Scientist: The surface this antibody Fv covers is a loop near the target's N-terminus, the helix after it, and a second loop leading into another helix. The target is a homeodomain-like domain-containing protein from Streptomycetaceae, possibly just one domain of it.

Target sequence: MMLPGATWHRGIDLIAVERAKSGRGDPPVLTEEEQRYACREMTDEGLSASFIADRLGVAQRTVTRWRDADARPESGDAG

Starting design: VH: EVKLVESGGGLVQPGGSLRLSCATSGFTFSDYKMAWVRQPPGKALEWLAFIRPKELRETTDYSASVKGRFTISRDNSQSILYLQMNTLRAEDSATYYCARIPTKEDDEEYWGQGTLVTVSA VL: QVLMTQTPLSLPVSLGDQASISCRSSQSLLISDGTNVLEWYLQKPGQSPKLLIYKASDRESGVPDRFSGSGSGTDFTLKISRVEAEDLGVYYCFQAKHLPPTFGGGTKLEIK

Colleague: Structures and binding changes alike come from computational predictions, not laboratory measurements. Numbering is sequential along each chain, without an antibody scheme.

At the start, heavy-chain K33 and R52 form salt bridges with target D13. Target R10 meets heavy-chain P102 and light-chain Y54 and E60, while target I15 rests against light-chain L99 and P101. Each candidate is built on the best design so far, the incumbent, and only improvements carry forward.

Scientist: Does light-chain D33N favour binding or disfavour it?

Colleague: It disfavours it, in the prediction. The aspartate in CDR-L1 lies against target P4, whereas the asparagine candidate cannot be placed reliably. The lost charge may matter, but that contact does not explain why.

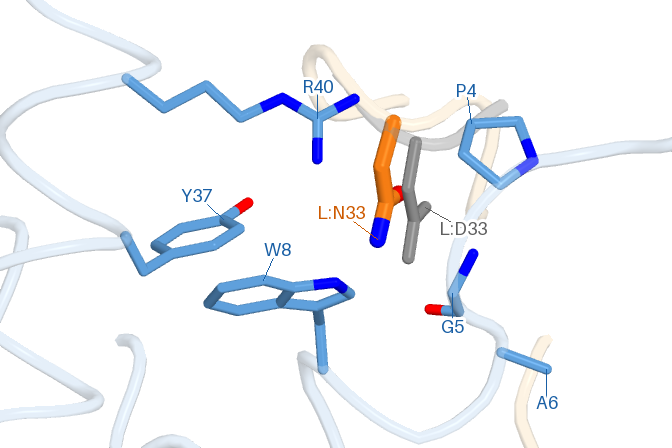
Light-chain D33N is overlaid on the earlier pose, with the old side chain gray, the new one orange, and target residues including P4 and W8 blue. Throughout, dashed lines are the polar contacts of just the one model drawn; the discussion ignores those that don't recur across predictions.

Scientist: Do light-chain D33E, T35S and L99F together reduce affinity?

Colleague: No, they raise predicted affinity, and this candidate becomes the incumbent. Glutamate keeps the charge, adds reach, and meets target W8 instead of P4. Serine gives up threonine's faint touch on target H9, and phenylalanine in CDR-L3 offers target I15 a broader hydrophobic face. No single replacement can take the credit.

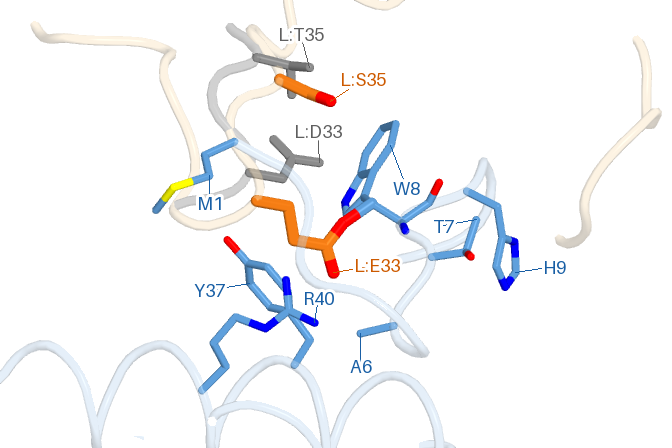
Light-chain D33E and T35S are shown with target T7, W8 and H9.

Scientist: What does light-chain S35D do to affinity?

Colleague: It leaves computed affinity about the same, so serine stays. Serine has no stable contact here and aspartate only grazes target H9, probably too little for the charge to matter.

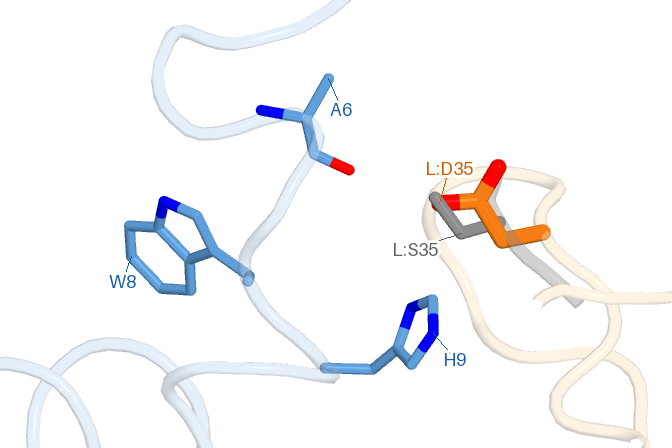
Light-chain S35D is shown with target A6, W8 and H9.

Scientist: Is the design a worse binder than the incumbent after heavy-chain P102V?

Colleague: No, it is predicted to bind better, and valine is kept. Both residues sit in CDR-H3 against target R10. Heavy-chain D107 loses its backbone hydrogen bond to that arginine, while light-chain S35 gains contact with target W8. Removing proline's ring may let the interface settle differently.

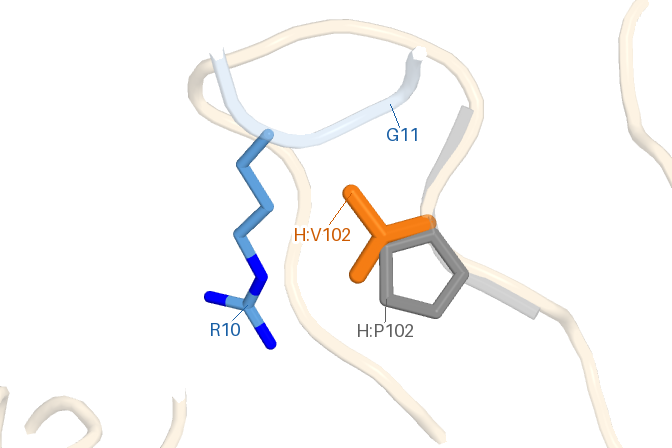
Heavy-chain P102V appears beside target R10 and G11.

Scientist: Does light-chain I31R help binding or hinder it?

Colleague: It greatly hinders modelled binding. In the incumbent, this CDR-L1 isoleucine rests on target W8. Arginine instead meets target L14 and Y37 and forms salt bridges with E18 and E41, though near the positive K21. Light-chain S35 and K55 also lose target W8, and light-chain K97 loses target L14. The new salt bridges apparently cannot repay the lost packing.

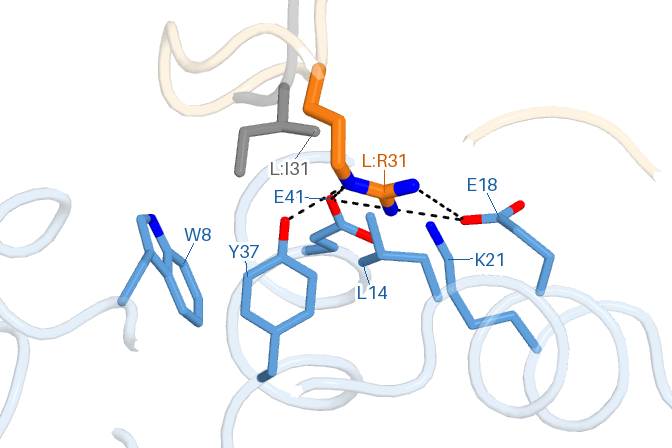
Light-chain I31R is shown among target W8, E18, K21, Y37 and E41.

Scientist: Does light-chain P101N reduce affinity?

Colleague: Yes, predicted affinity falls sharply. This CDR-L3 proline lies against target I15, and with asparagine no dependable binding arrangement emerges. A more flexible, polar residue probably suits that hydrophobic spot poorly.

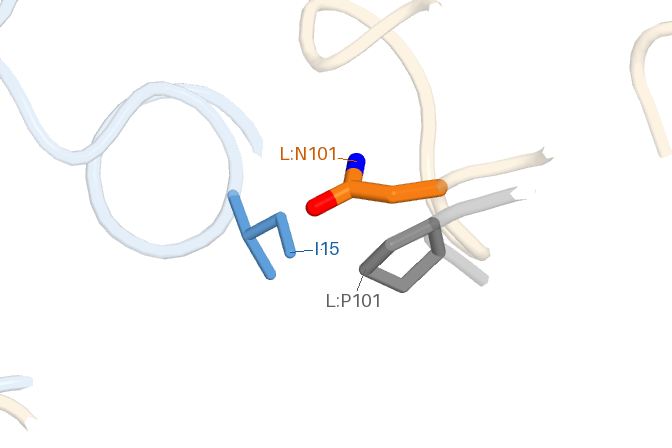
Light-chain P101N appears beside target I15.

Scientist: What does heavy-chain T103V do to affinity?

Colleague: It reduces computed affinity. Either residue in CDR-H3 only brushes target G11, but exchanging a hydroxyl for a methyl shifts the binder. Light-chain I31 gains target Y37, while heavy-chain E105 loses target H9, so the cost may be indirect.

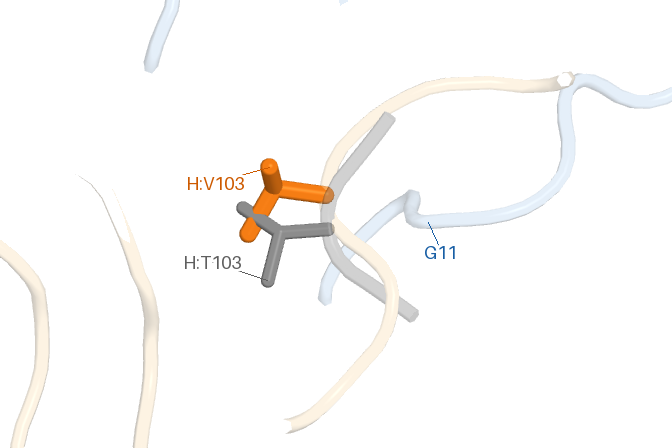
Heavy-chain T103V appears beside target G11.

Scientist: Does heavy-chain L56Y make a worse binder than the incumbent?

Colleague: Yes, a far worse one by prediction. The CDR-H2 leucine fits against target V29, L30 and T31. The tyrosine candidate has no trustworthy placement; its ring may be too bulky for that loop.

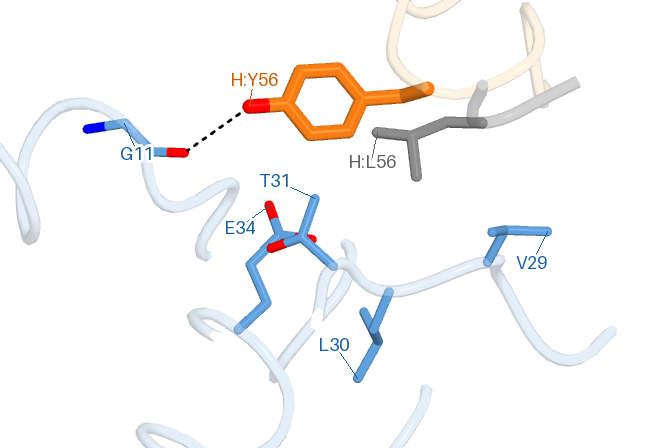
Heavy-chain L56Y is shown with target V29, L30 and T31.

Scientist: Does light-chain H98Y favour binding or disfavour it?

Colleague: It strongly disfavours predicted binding. The CDR-L3 histidine hardly reaches target I15, yet with tyrosine the binder's position becomes uncertain. So faint a contact does not explain the loss.

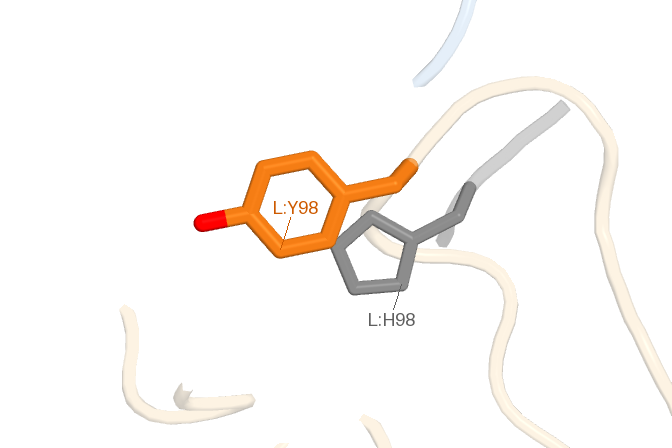
Light-chain H98Y is shown with no target residue near enough to draw.

Scientist: Does heavy-chain V102A reduce affinity?

Colleague: Yes, it lowers expected affinity. Alanine still meets target R10, and the backbone hydrogen bond from heavy-chain D107 returns, but light-chain S35 leaves target W8. Proline gives the same pattern, suggesting that valine's branched shape matters beyond simply removing the ring.

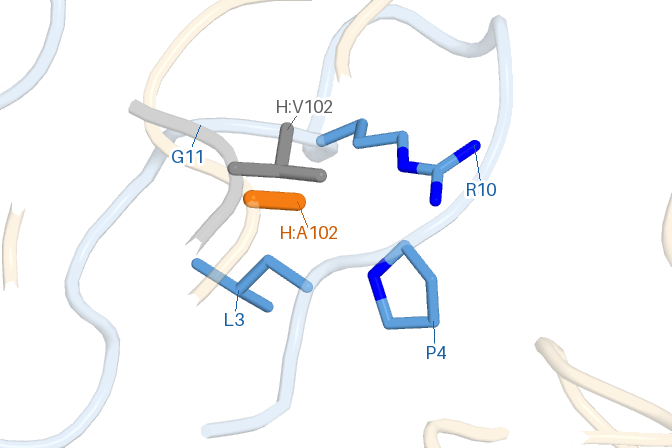
Heavy-chain V102A is shown with target R10 and G11.

Scientist: What do light-chain S35V, Y54K and F99Y do to affinity?

Colleague: They cut predicted affinity severely. Valine loses target W8, and lysine loses target R10, which it might repel. Tyrosine keeps target I15 and adds a backbone hydrogen bond with E18. The binder shifts, gaining contacts at target P28 and R19, while heavy-chain V102 and light-chain E60 both release target R10. Uncovering that arginine is a plausible cause, though the replacements cannot be judged separately.

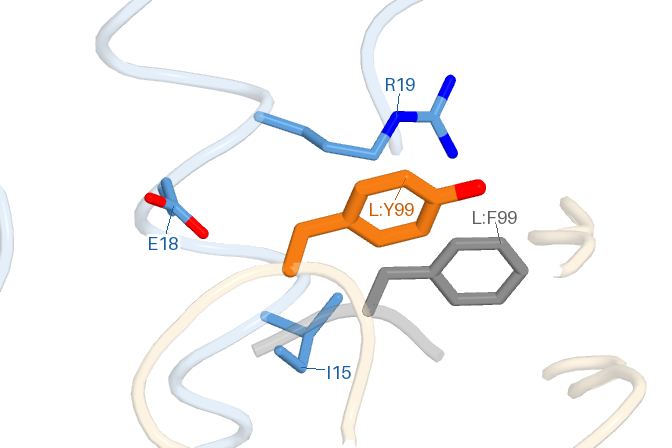
Light-chain F99Y is shown with target I15, E18 and R19.

Scientist: Is the binder worse than the incumbent after light-chain Y54L?

Colleague: Yes, it is modelled as binding much worse. Leucine at this framework position still touches target R10, while target H9 loses heavy-chain E105 and gains light-chain K55. An aromatic ring can attract arginine's flat, charged end, which may be what leucine lacks.

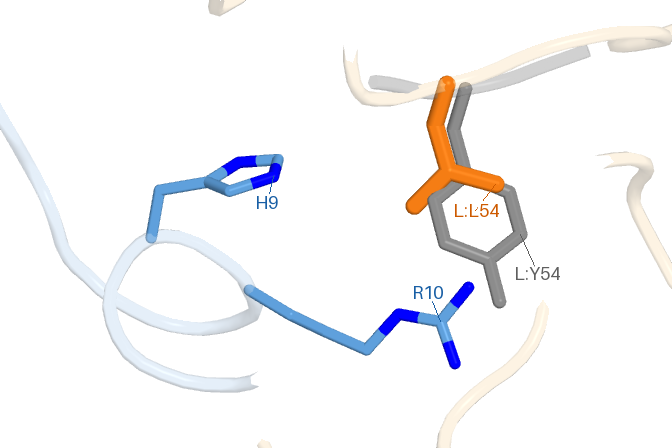
Light-chain Y54L appears beside target H9 and R10.

Scientist: Does heavy-chain E105Y work for binding or against it?

Colleague: Strongly against it, by prediction. The CDR-H3 glutamate lies against target H9, whereas tyrosine merely skims R10. The binder moves, and although heavy-chain D107 regains its hydrogen bond, light-chain S35 and K55 lose target W8. The large ring seems to upset the fit along this loop.

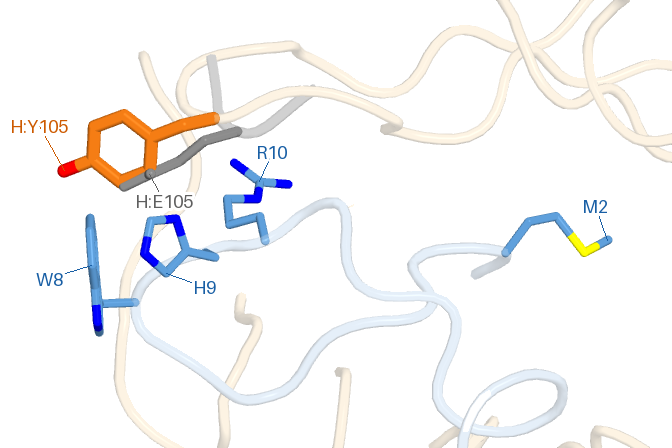
Heavy-chain E105Y is shown with target W8, H9 and R10.

Scientist: Does heavy-chain K33H reduce affinity?

Colleague: Yes, computed affinity drops steeply. The CDR-H1 lysine pairs with target D13, and the histidine candidate yields no reliable complex. Shorter and mostly neutral, histidine probably cannot sustain that salt bridge.

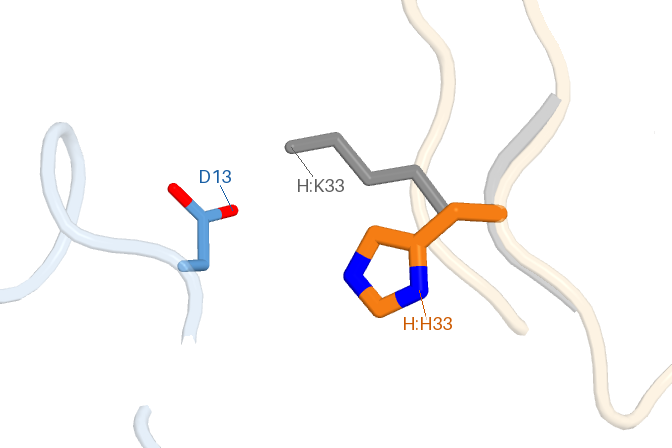
Heavy-chain K33H is overlaid on the earlier pose beside target D13.

Scientist: What does heavy-chain L56V do to affinity?

Colleague: It raises predicted affinity, giving a new incumbent. Valine keeps leucine's contacts with target V29, L30 and T31, and heavy-chain E55 now reaches target T31 too. Given the tyrosine result, a compact side chain may let the loops sit closer.

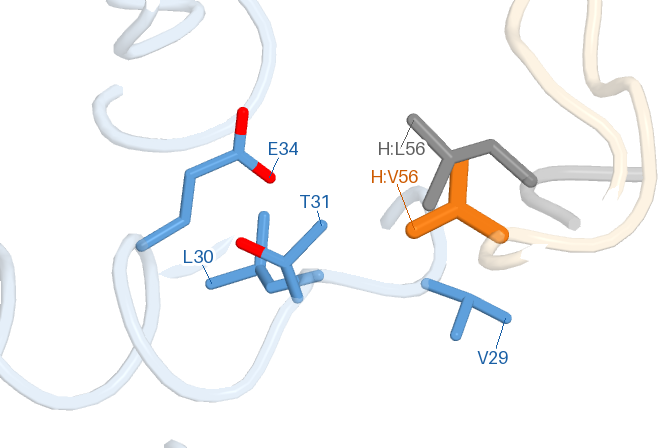
Heavy-chain L56V is shown with target V29, L30 and T31.

Scientist: Is a candidate with heavy-chain K33E and R52L plus light-chain Y54Q worse than the incumbent?

Colleague: Yes, it is expected to bind far worse, and its placement is unresolved. Both positive partners of target D13 disappear, one turning negative, and target R10 loses its aromatic neighbour. Any of these could contribute.

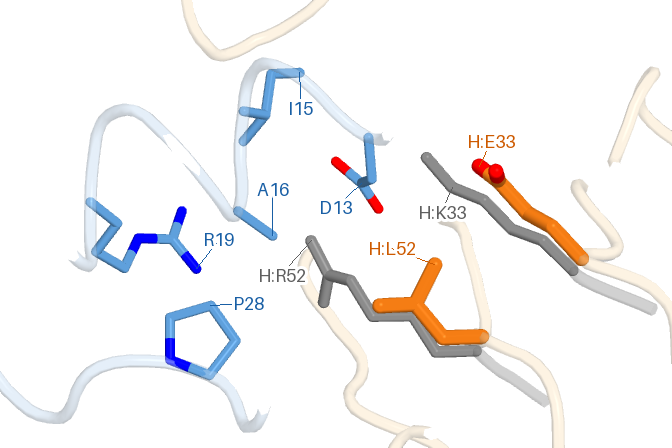
Heavy-chain R52L and K33E are overlaid on the earlier pose near target D13 and R19.

Scientist: Do heavy-chain K33N and F50R with light-chain S35Y favour binding or disfavour it?

Colleague: They heavily disfavour predicted binding. Asparagine scarcely reaches target D13, and tyrosine only grazes target W8. In CDR-H2, where phenylalanine just brushes target I15, arginine packs against it and forms a salt bridge with target D13. The binder shifts: heavy-chain R52 gains contacts, but heavy-chain E55 and E105 lose target T31 and H9, respectively. Relocating the positive charge appears insufficient in this combination.

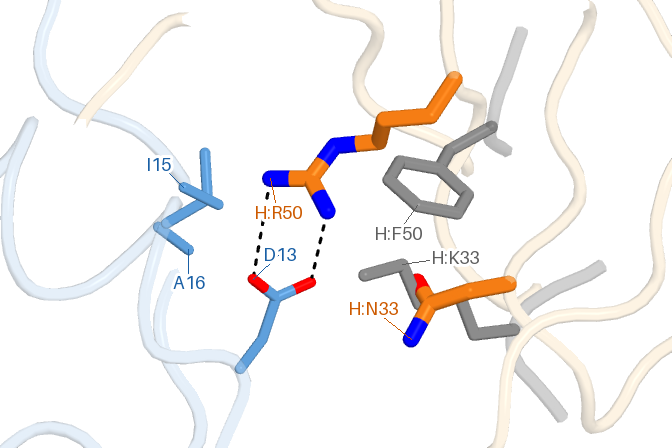
Heavy-chain F50R and K33N are shown with target D13, I15 and A16.

Scientist: Which design is best overall?

Colleague: The one carrying light-chain D33E, T35S and L99F with heavy-chain P102V and L56V. It is predicted to bind far better than the start, with a confidently modelled interface.

Final design: VH: EVKLVESGGGLVQPGGSLRLSCATSGFTFSDYKMAWVRQPPGKALEWLAFIRPKEVRETTDYSASVKGRFTISRDNSQSILYLQMNTLRAEDSATYYCARIVTKEDDEEYWGQGTLVTVSA VL: QVLMTQTPLSLPVSLGDQASISCRSSQSLLISEGSNVLEWYLQKPGQSPKLLIYKASDRESGVPDRFSGSGSGTDFTLKISRVEAEDLGVYYCFQAKHFPPTFGGGTKLEIK

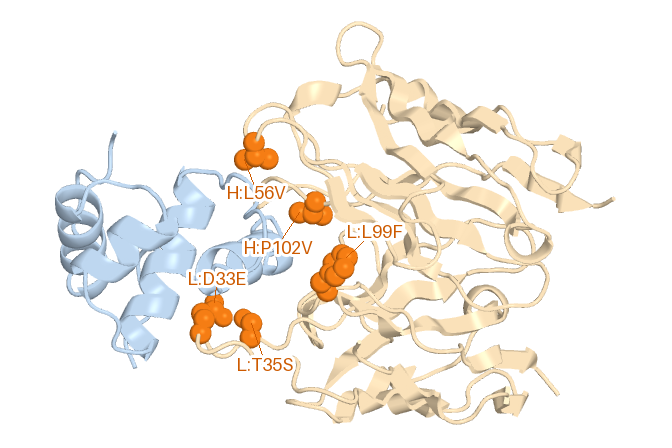
The whole final complex shows the target in pale blue, the binder in pale orange, and side chains that differ from the start as orange spheres.

Scientist: What does this target want from a binder?

Colleague: The predictions favour positive partners for target D13, at heavy-chain K33 and R52. Around target R10, they favour aromatic light-chain Y54 and branched heavy-chain V102, alongside acidic light-chain E60. Target W8 is best covered by hydrophobic light-chain I31 with its neighbours E33 and S35, and target H9 by heavy-chain E105. Nonpolar light-chain F99 and P101 suit target I15, while compact heavy-chain V56 suits target V29 to T31. Light-chain E33, S35 and F99 are supported as an improvement only jointly.

The predictions argue against tyrosine at heavy-chain 56 or 105 or light-chain 98, valine at heavy-chain 103, removing the charge at heavy-chain 33, and trading the packing around target W8 and R10 for new polar contacts elsewhere.